Designing a nanobody against a hemerythrin family protein

The target is a hemerythrin family protein from Aquificales.

Target sequence: MIEFGSELILGIENIDKEHRTLVDMLNHTYKLLKTSDAKDKDKIAEINEFFIGNLIAYVELHLNNEEEFMKSIEYPELSSHKLVHGIFRSEIYNLLPYVERGDPKGYRQALSLSWGWLYNHIARTDKKYAVWAKKHIKF

Starting nanobody, numbered sequentially along the chain: QVQLVESGGGLVQVGGSLRLSCVVSGSIRSSYAMGWYRQAPGKRREMVADIFAFGITNYAGSVKGRFTISRDNAKKTSYLQMNNVKPEDTGVYYCRLWNYGSYWGQGTQVTVSS

Predicted complex (target, then binder):
Amino acid sequence: MIEFGSELILGIENIDKEHRTLVDMLNHTYKLLKTSDAKDKDKIAEINEFFIGNLIAYVELHLNNEEEFMKSIEYPELSSHKLVHGIFRSEIYNLLPYVERGDPKGYRQALSLSWGWLYNHIARTDKKYAVWAKKHIKF
Amino acid sequence: QVQLVESGGGLVQVGGSLRLSCVVSGSIRSSYAMGWYRQAPGKRREMVADIFAFGITNYAGSVKGRFTISRDNAKKTSYLQMNNVKPEDTGVYYCRLWNYGSYWGQGTQVTVSS
């Protein structure tokens, strides 16, 4: 179970809500994997639909919303932040063979990697634009 | 393969209501995130609403409080309830089903008249 710690709070209401939603979706994927049998095709399809059709889709929504927020406040490091988002998207793509195979062990490794990237991104990279915004822009 | 068919478009008076439907057919399961987008003449296609698992929804600011997205997973159908419509809601409405990219419907015309 992944907990949404205070170190992940940026102080930007709609973005913090999206980050909490992402953590909730990761926890749901772990819960589905905990009860899965690799031979149960309906369970594997349920996990794939949730991971690909909801979690990855929501990540794309969130990254786009963050980029629009940074653009709206004229954040000077927007271009380098978008590059970081591009790398993260690529790492998600590298997880897809594990998802498509339906191997629970491979799935767990893919989710752990995804969480590590997401945590570091929020706690370090996103924090920078949040700190900048508080010093220069009212929101 | 996978096909999305929108229905329910048409002419509606300012302040009126309209309900759009999008039926998904093919071998894809019904739990993928779905959405509604629209395109007015001369403008880019824009997001109107998305619906994800757990009843998580996302709305364009211009429609929040007036439109409601919902779905019936058993029928593989997404709905867009459009209330208190305005002239700027005129356009072609497209259904979207998320995956790595997207599946799109052919669109249904909504025309808001005064």

Nothing here comes from an assay: every structure and every effect on binding is a model's prediction.

Q: What does Y32F+F52L+Y100R, one swap in each of the nanobody's CDR loops, do to the starting design?

A: It is predicted to bind far worse, with no reliable pose. Originally, Y32 lies against target E49 and G53, F52 against target A57, Y58 and L61, and Y100 against target I52 and L96, with a hydrogen bond to target E100. The swaps remove a hydroxyl and two rings and add a charge, so no single cause can be picked out.

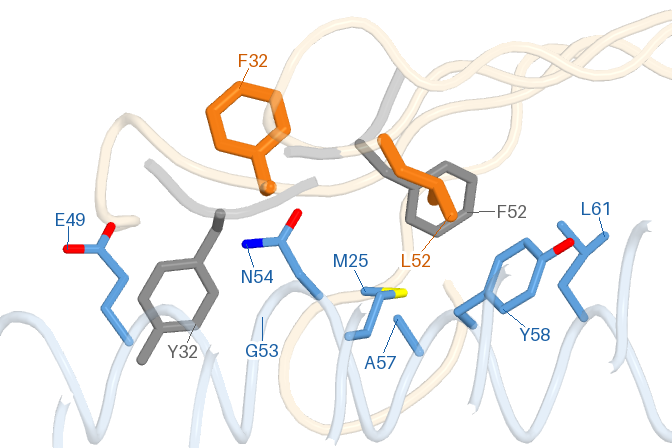
F52L and Y32F near target E49, G53, A57, Y58 and L61, with old side chains gray, new ones orange and target residues blue. Dashes in these pictures mark polar contacts in a single prediction; the text goes by what most predictions agree on, which may be fewer bonds.

Q: How does I56S in CDR2 fare?

A: It is computed to be highly unfavorable, and the complex becomes uncertain. I56 rests on target T21, and a small, polar serine probably cannot replace that hydrophobic cover. The starting design remains the baseline.

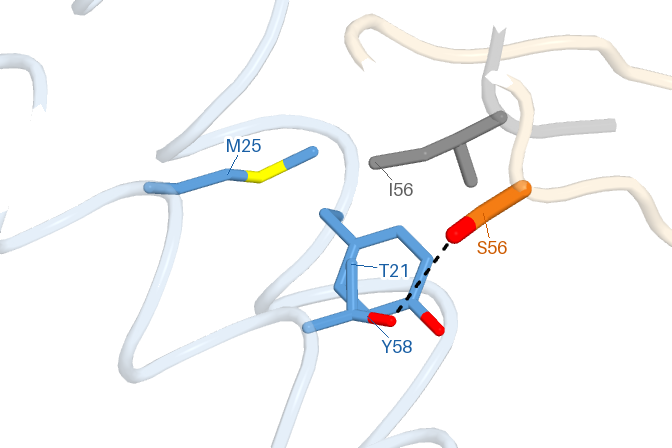
I56S with target T21, M25 and Y58.

Q: What about R29G+Y32S in CDR1, together with F54W in CDR2?

A: This is expected to be a much stronger binder and becomes the baseline. Position 29 gives up a salt bridge to target D42 and packing on A45 and E49. In exchange, the binder's G29, S30 and S32 all gain backbone hydrogen bonds to target E49, and S32 adds a further hydrogen bond to it.

W54 keeps the phenylalanine's contacts with target H28 and F50, while its larger ring also reaches D24 and M25. Both the added hydrogen bonds and the broader packing could help, but this step cannot separate them.

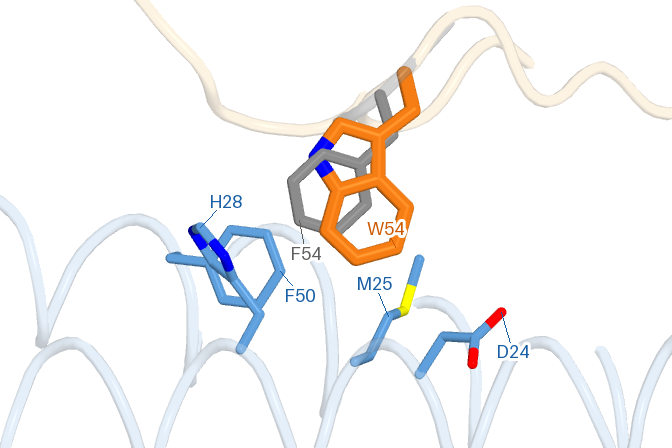
F54W with target D24, M25, H28 and F50.

Q: What happens with I28V+A33V in CDR1 plus I56N in CDR2?

A: The trio is predicted to weaken binding greatly, leaving no dependable pose. In the baseline, I28 only grazes target E49, and I56 lightly brushes target T21, M25 and Y58. A33 makes a backbone-to-backbone hydrogen bond with target G53. Crowding that close approach or making position 56 polar could each be costly.

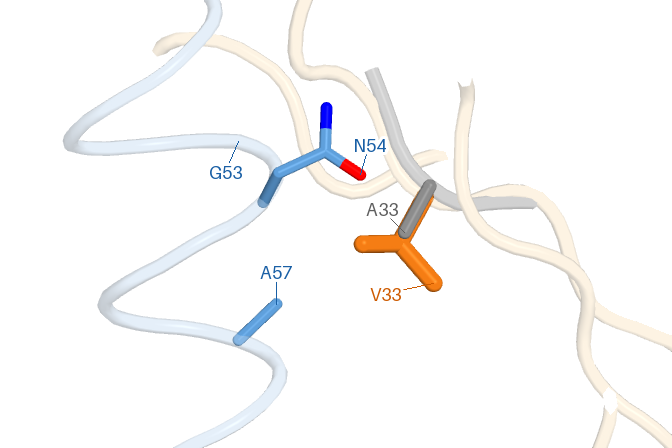
A33V laid onto the baseline pose, with target G53, N54 and A57.

Q: How does S31T in CDR1 with F52M+W54V in CDR2 compare?

A: It is predicted to bind much worse, and its placement is unresolved. S31 makes backbone hydrogen bonds to target E49 and N54, while F52 and W54 supply broad aromatic packing. Valine seems too short to span target D24, M25, H28 and F50, though the other swaps may contribute.

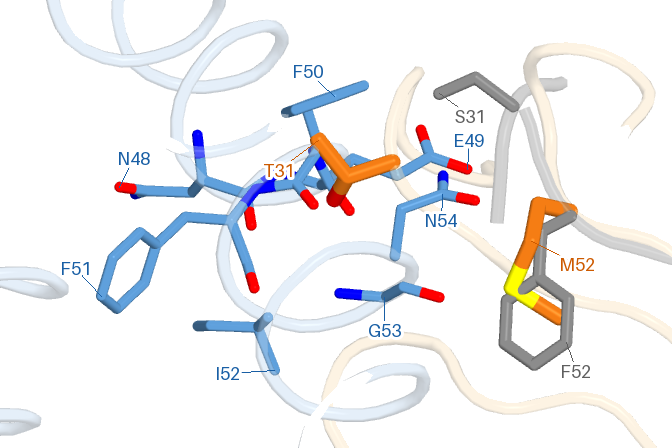
F52M and S31T laid onto the baseline pose, with target residues N48 through N54.

Q: What comes of I28G in CDR1 with N99R+Y100F in CDR3?

A: Predicted binding is essentially unchanged, so the baseline stays. Positions 28 and 99 remain marginal, skimming target E49 and I52 respectively. Lacking a hydroxyl, F100 loses the hydrogen bond to target E100, and it packs on N48, I52 and E100 while leaving L96. The binder's S32 also drops its backbone bond to target E49. Neither bond looks essential in this combination.

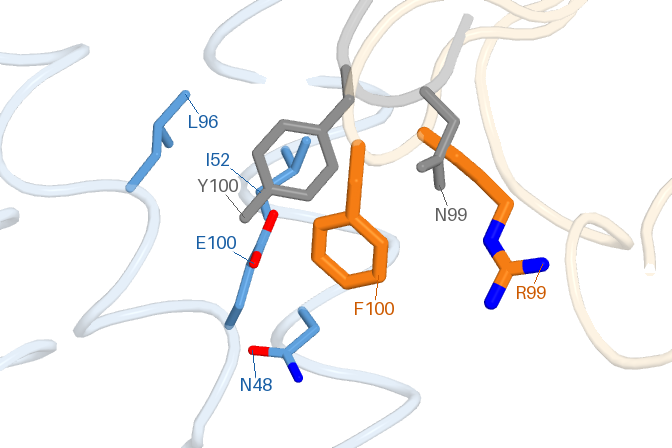
Y100F and N99R with target N48, I52, L96 and E100.

Q: What if S32T+A33L+F52W enlarges three side chains in CDR1 and CDR2?

A: A far weaker binder is expected, with no trustworthy pose. S32 and A33 hold the loop against target E49 and G53, and F52 already meets target A57, Y58 and L61. Extra bulk at any of these sites might push the surfaces apart.

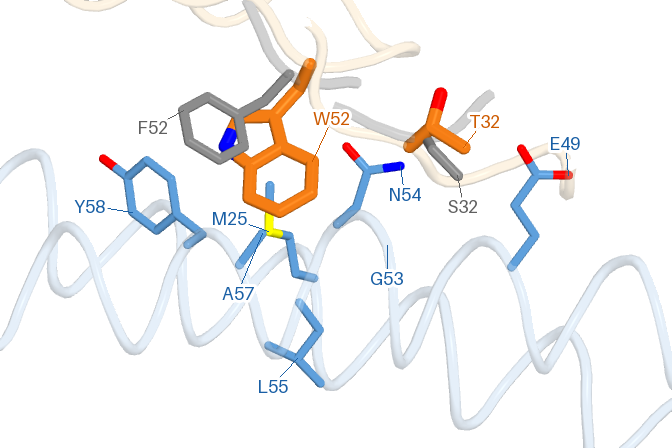
F52W and S32T laid onto the baseline pose, with target residues including E49, G53, A57 and Y58.

Q: What does A33L do on its own?

A: This CDR1 swap is computed to be strongly unfavorable, and the model cannot settle on a complex. The backbone bond from A33 to target G53 brings the chains close, probably leaving little room for leucine. This swap alone could account for the previous outcome.

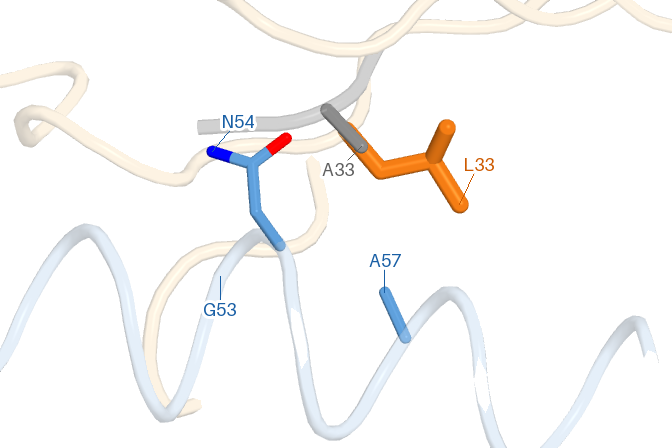
A33L laid onto the baseline pose, with target G53, N54 and A57.

Q: How about S31D+S32Q in CDR1 with N58Y in CDR2?

A: Binding is predicted to weaken sharply, and no clear pose emerges. Both serines hydrogen-bond to target E49, so an aspartate here may be repelled by its negative charge. N58 sits against target L61, where tyrosine would need more space. Either explanation is tentative.

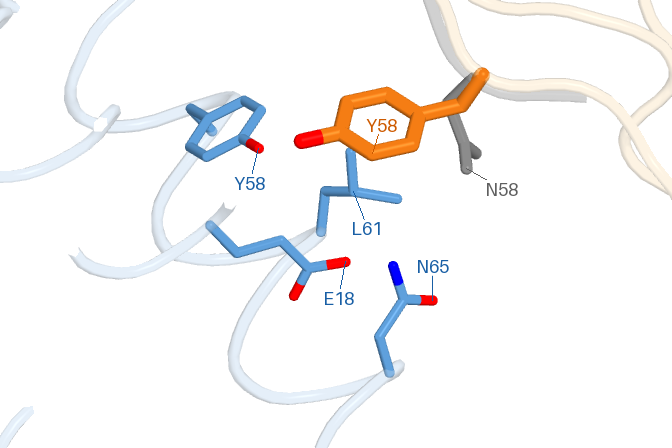
N58Y laid onto the baseline pose, with target E18, Y58, L61 and N65.

Q: Where does F52H in CDR2 with W98I+Y100N in CDR3 lead?

A: The variant is predicted to bind far worse and has no well-defined pose. In the baseline, W98 covers target G53, A57 and E60, between the patches held by F52 and Y100. Making all three smaller or more polar plausibly strips away too much hydrophobic packing.

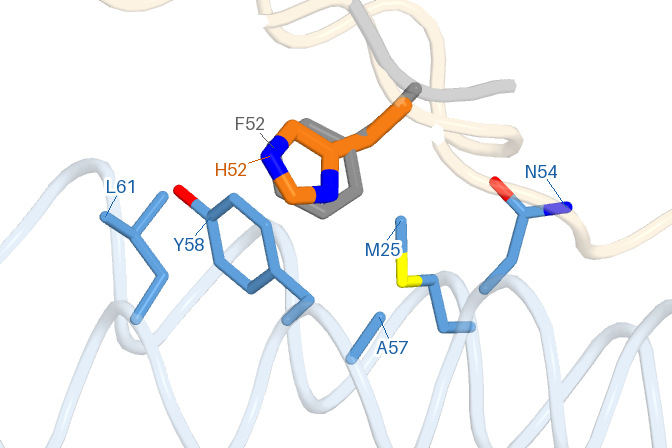
F52H laid onto the baseline pose, with target M25, N54, A57, Y58 and L61.

Q: What is the effect of F52I+A53G in CDR2 with W98Y in CDR3?

A: The set is computed to be very unfavorable, with the docking left in doubt. A53 touches target F50 and makes a backbone hydrogen bond to N54. Glycine removes its methyl and may loosen the loop, while the other swaps shrink two packing residues. Their individual shares are unknown.

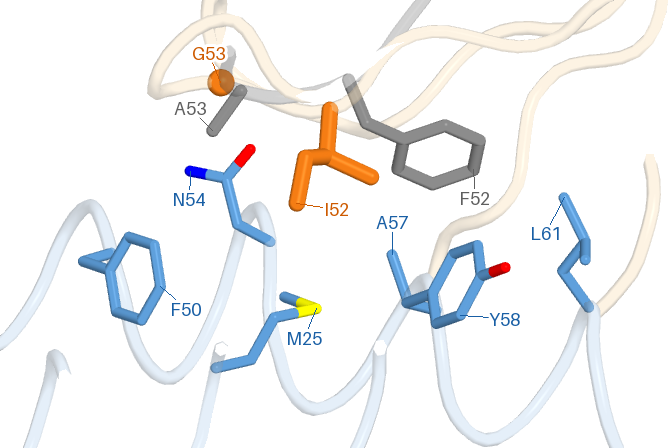
F52I and A53G with target F50, N54, A57, Y58 and L61.

Q: What does G101P in CDR3 change?

A: It is predicted to strengthen binding and joins the baseline. Neither glycine nor proline makes a steady target contact here. The neighboring Y100 shifts, however, leaving target I52 and E100, keeping L96 and gaining Y93. Proline restricts the backbone and may hold CDR3 in a useful shape, though the contacts alone do not explain the gain.

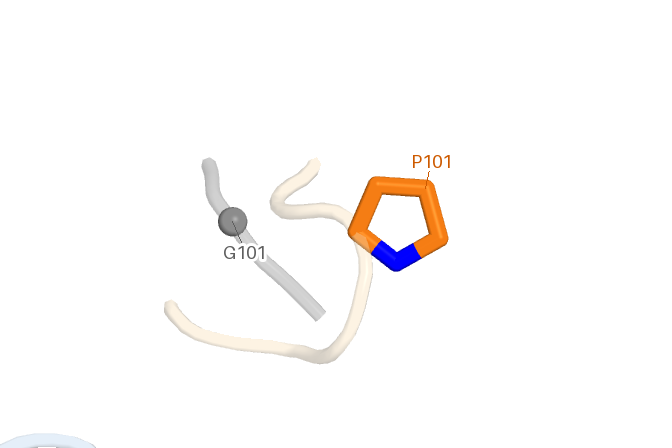
G101P, with no target residue close enough to be drawn.

Q: What if S32Y restores the original tyrosine in CDR1?

A: Binding is predicted to stay about level, and S32 is kept. Tyrosine retains the backbone bond to target E49 and packs on E49 and G53. It loses serine's other hydrogen bond, but the binder's S31 picks one up to E49. This suggests that Y32S was not the main source of the earlier gain.

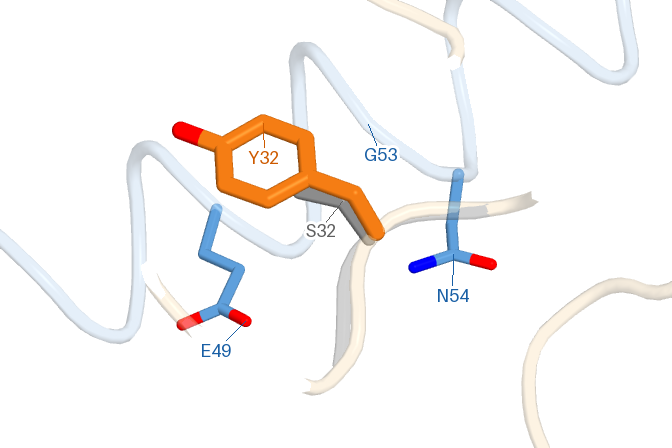
S32Y with target E49, G53 and N54.

Q: How does A33V in CDR1 behave alone?

A: It is expected to be a much weaker binder. Valine keeps the backbone bond to target G53 and even adds packing on N54 and A57, while the binder's I56 moves from target T21 to Y58. More contact need not mean a better fit: as with leucine, the bulk may strain a tight spot.

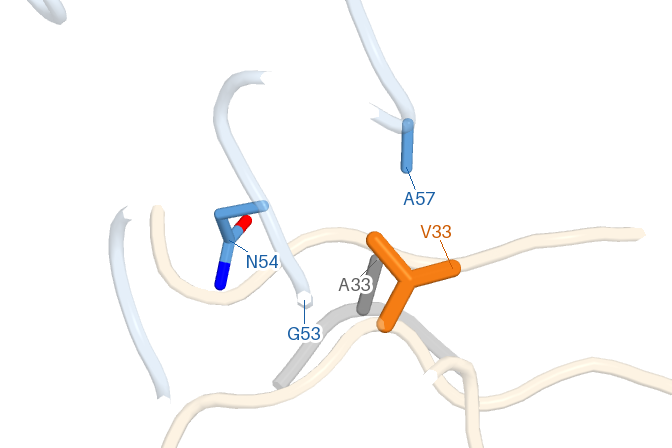
A33V with target G53, N54 and A57.

Q: What does S31P do in CDR1?

A: It is predicted to bind worse. Proline has no backbone NH to donate, and position 31 loses its bond to target E49 while keeping the one to N54. The binder's S32 also lets go of E49 and packs on target G53. Disrupting this hydrogen-bond cluster is the likely cost.

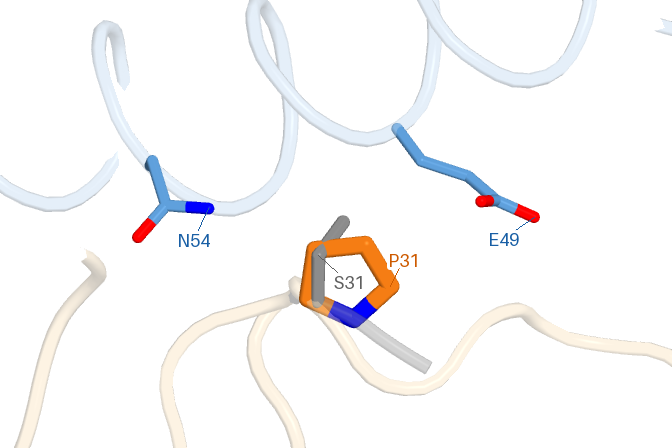
S31P with target E49 and N54.

Q: What about F52L in CDR2 by itself?

A: The swap is computed to be roughly neutral and is not carried forward. Leucine still packs on target A57 and Y58, though it no longer reaches L61. The binder's A53 and I56 gain packing on target N54 and Y58 respectively, perhaps compensating. An aromatic ring therefore seems optional at 52 in this baseline.

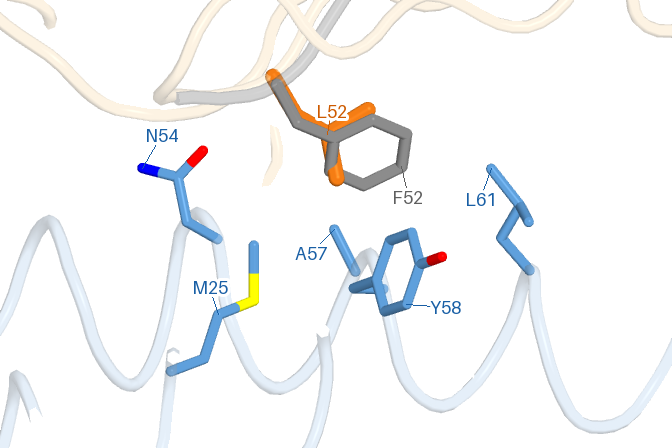
F52L with target M25, N54, A57, Y58 and L61.

Q: How does I28K in CDR1 turn out?

A: Predicted binding hardly moves, and I28 stays. Where isoleucine only skirts target E49, lysine forms a salt bridge with target D42. Such a pair at the interface's edge may gain little over contact with water.

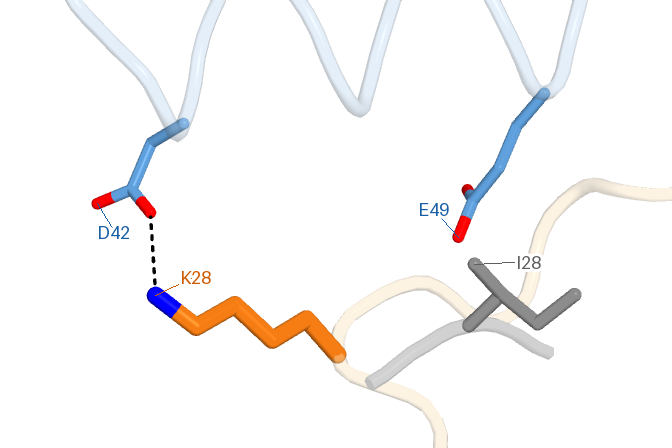
I28K with target D42 and E49.

Q: What follows from S30K+A33S in CDR1 with I56Q in CDR2?

A: A far weaker binder is expected, with no credible pose. The swaps touch S30's backbone bond to target E49, A33's close approach to target G53 and I56's packing on target T21. A polar residue at 56 is a plausible liability, as with I56S, but no swap is isolated here.

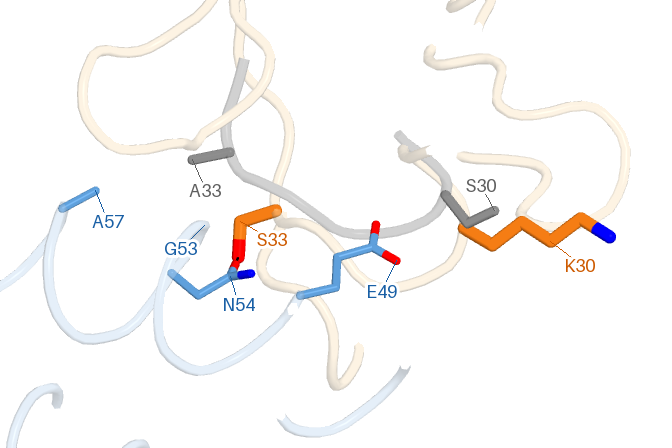
A33S and S30K with target E49, G53, N54 and A57.

The best design carries R29G+Y32S+F54W+G101P. It has a confidently modelled interface and is predicted to bind far better than the start.

Final sequence: QVQLVESGGGLVQVGGSLRLSCVVSGSIGSSSAMGWYRQAPGKRREMVADIFAWGITNYAGSVKGRFTISRDNAKKTSYLQMNNVKPEDTGVYYCRLWNYPSYWGQGTQVTVSS

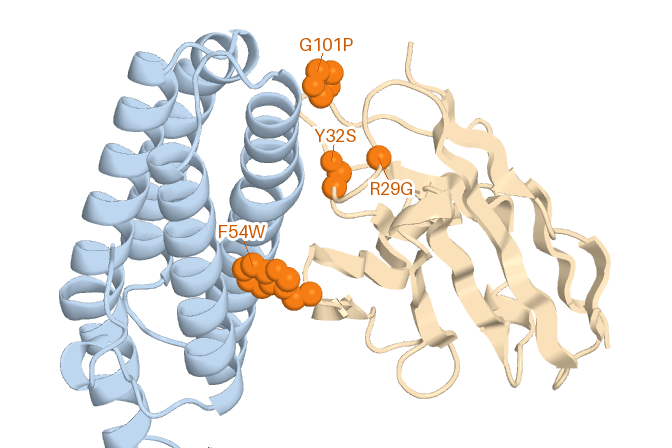
The final complex, with the target pale blue, the binder pale orange and side chains that differ from the start as orange spheres.

For this target, the predictions favor a CDR1 whose backbone at 29 through 32 hydrogen-bonds to target E49, with the small A33 close against target G53. Binder S31 and A53 add backbone bonds to target N54. Position 32 accepts serine or tyrosine, and a salt bridge from 28 to target D42 offers no clear predicted benefit.

Around that polar core, they favor hydrophobic packing: W54 over target D24, M25, H28 and F50, phenylalanine or leucine at 52 on target A57 and Y58, and I56 on target T21. Binder N58 rests on target L61. In CDR3, W98 covers target G53, A57 and E60, and Y100 meets target Y93 and L96, with proline favored beside it at 101.

The clearest things to avoid, by these predictions, are valine or leucine at 33, proline at 31 and serine at 56. Shrinking W54 or W98 and putting an acid near target E49 also look risky, though those swaps appear only in combinations.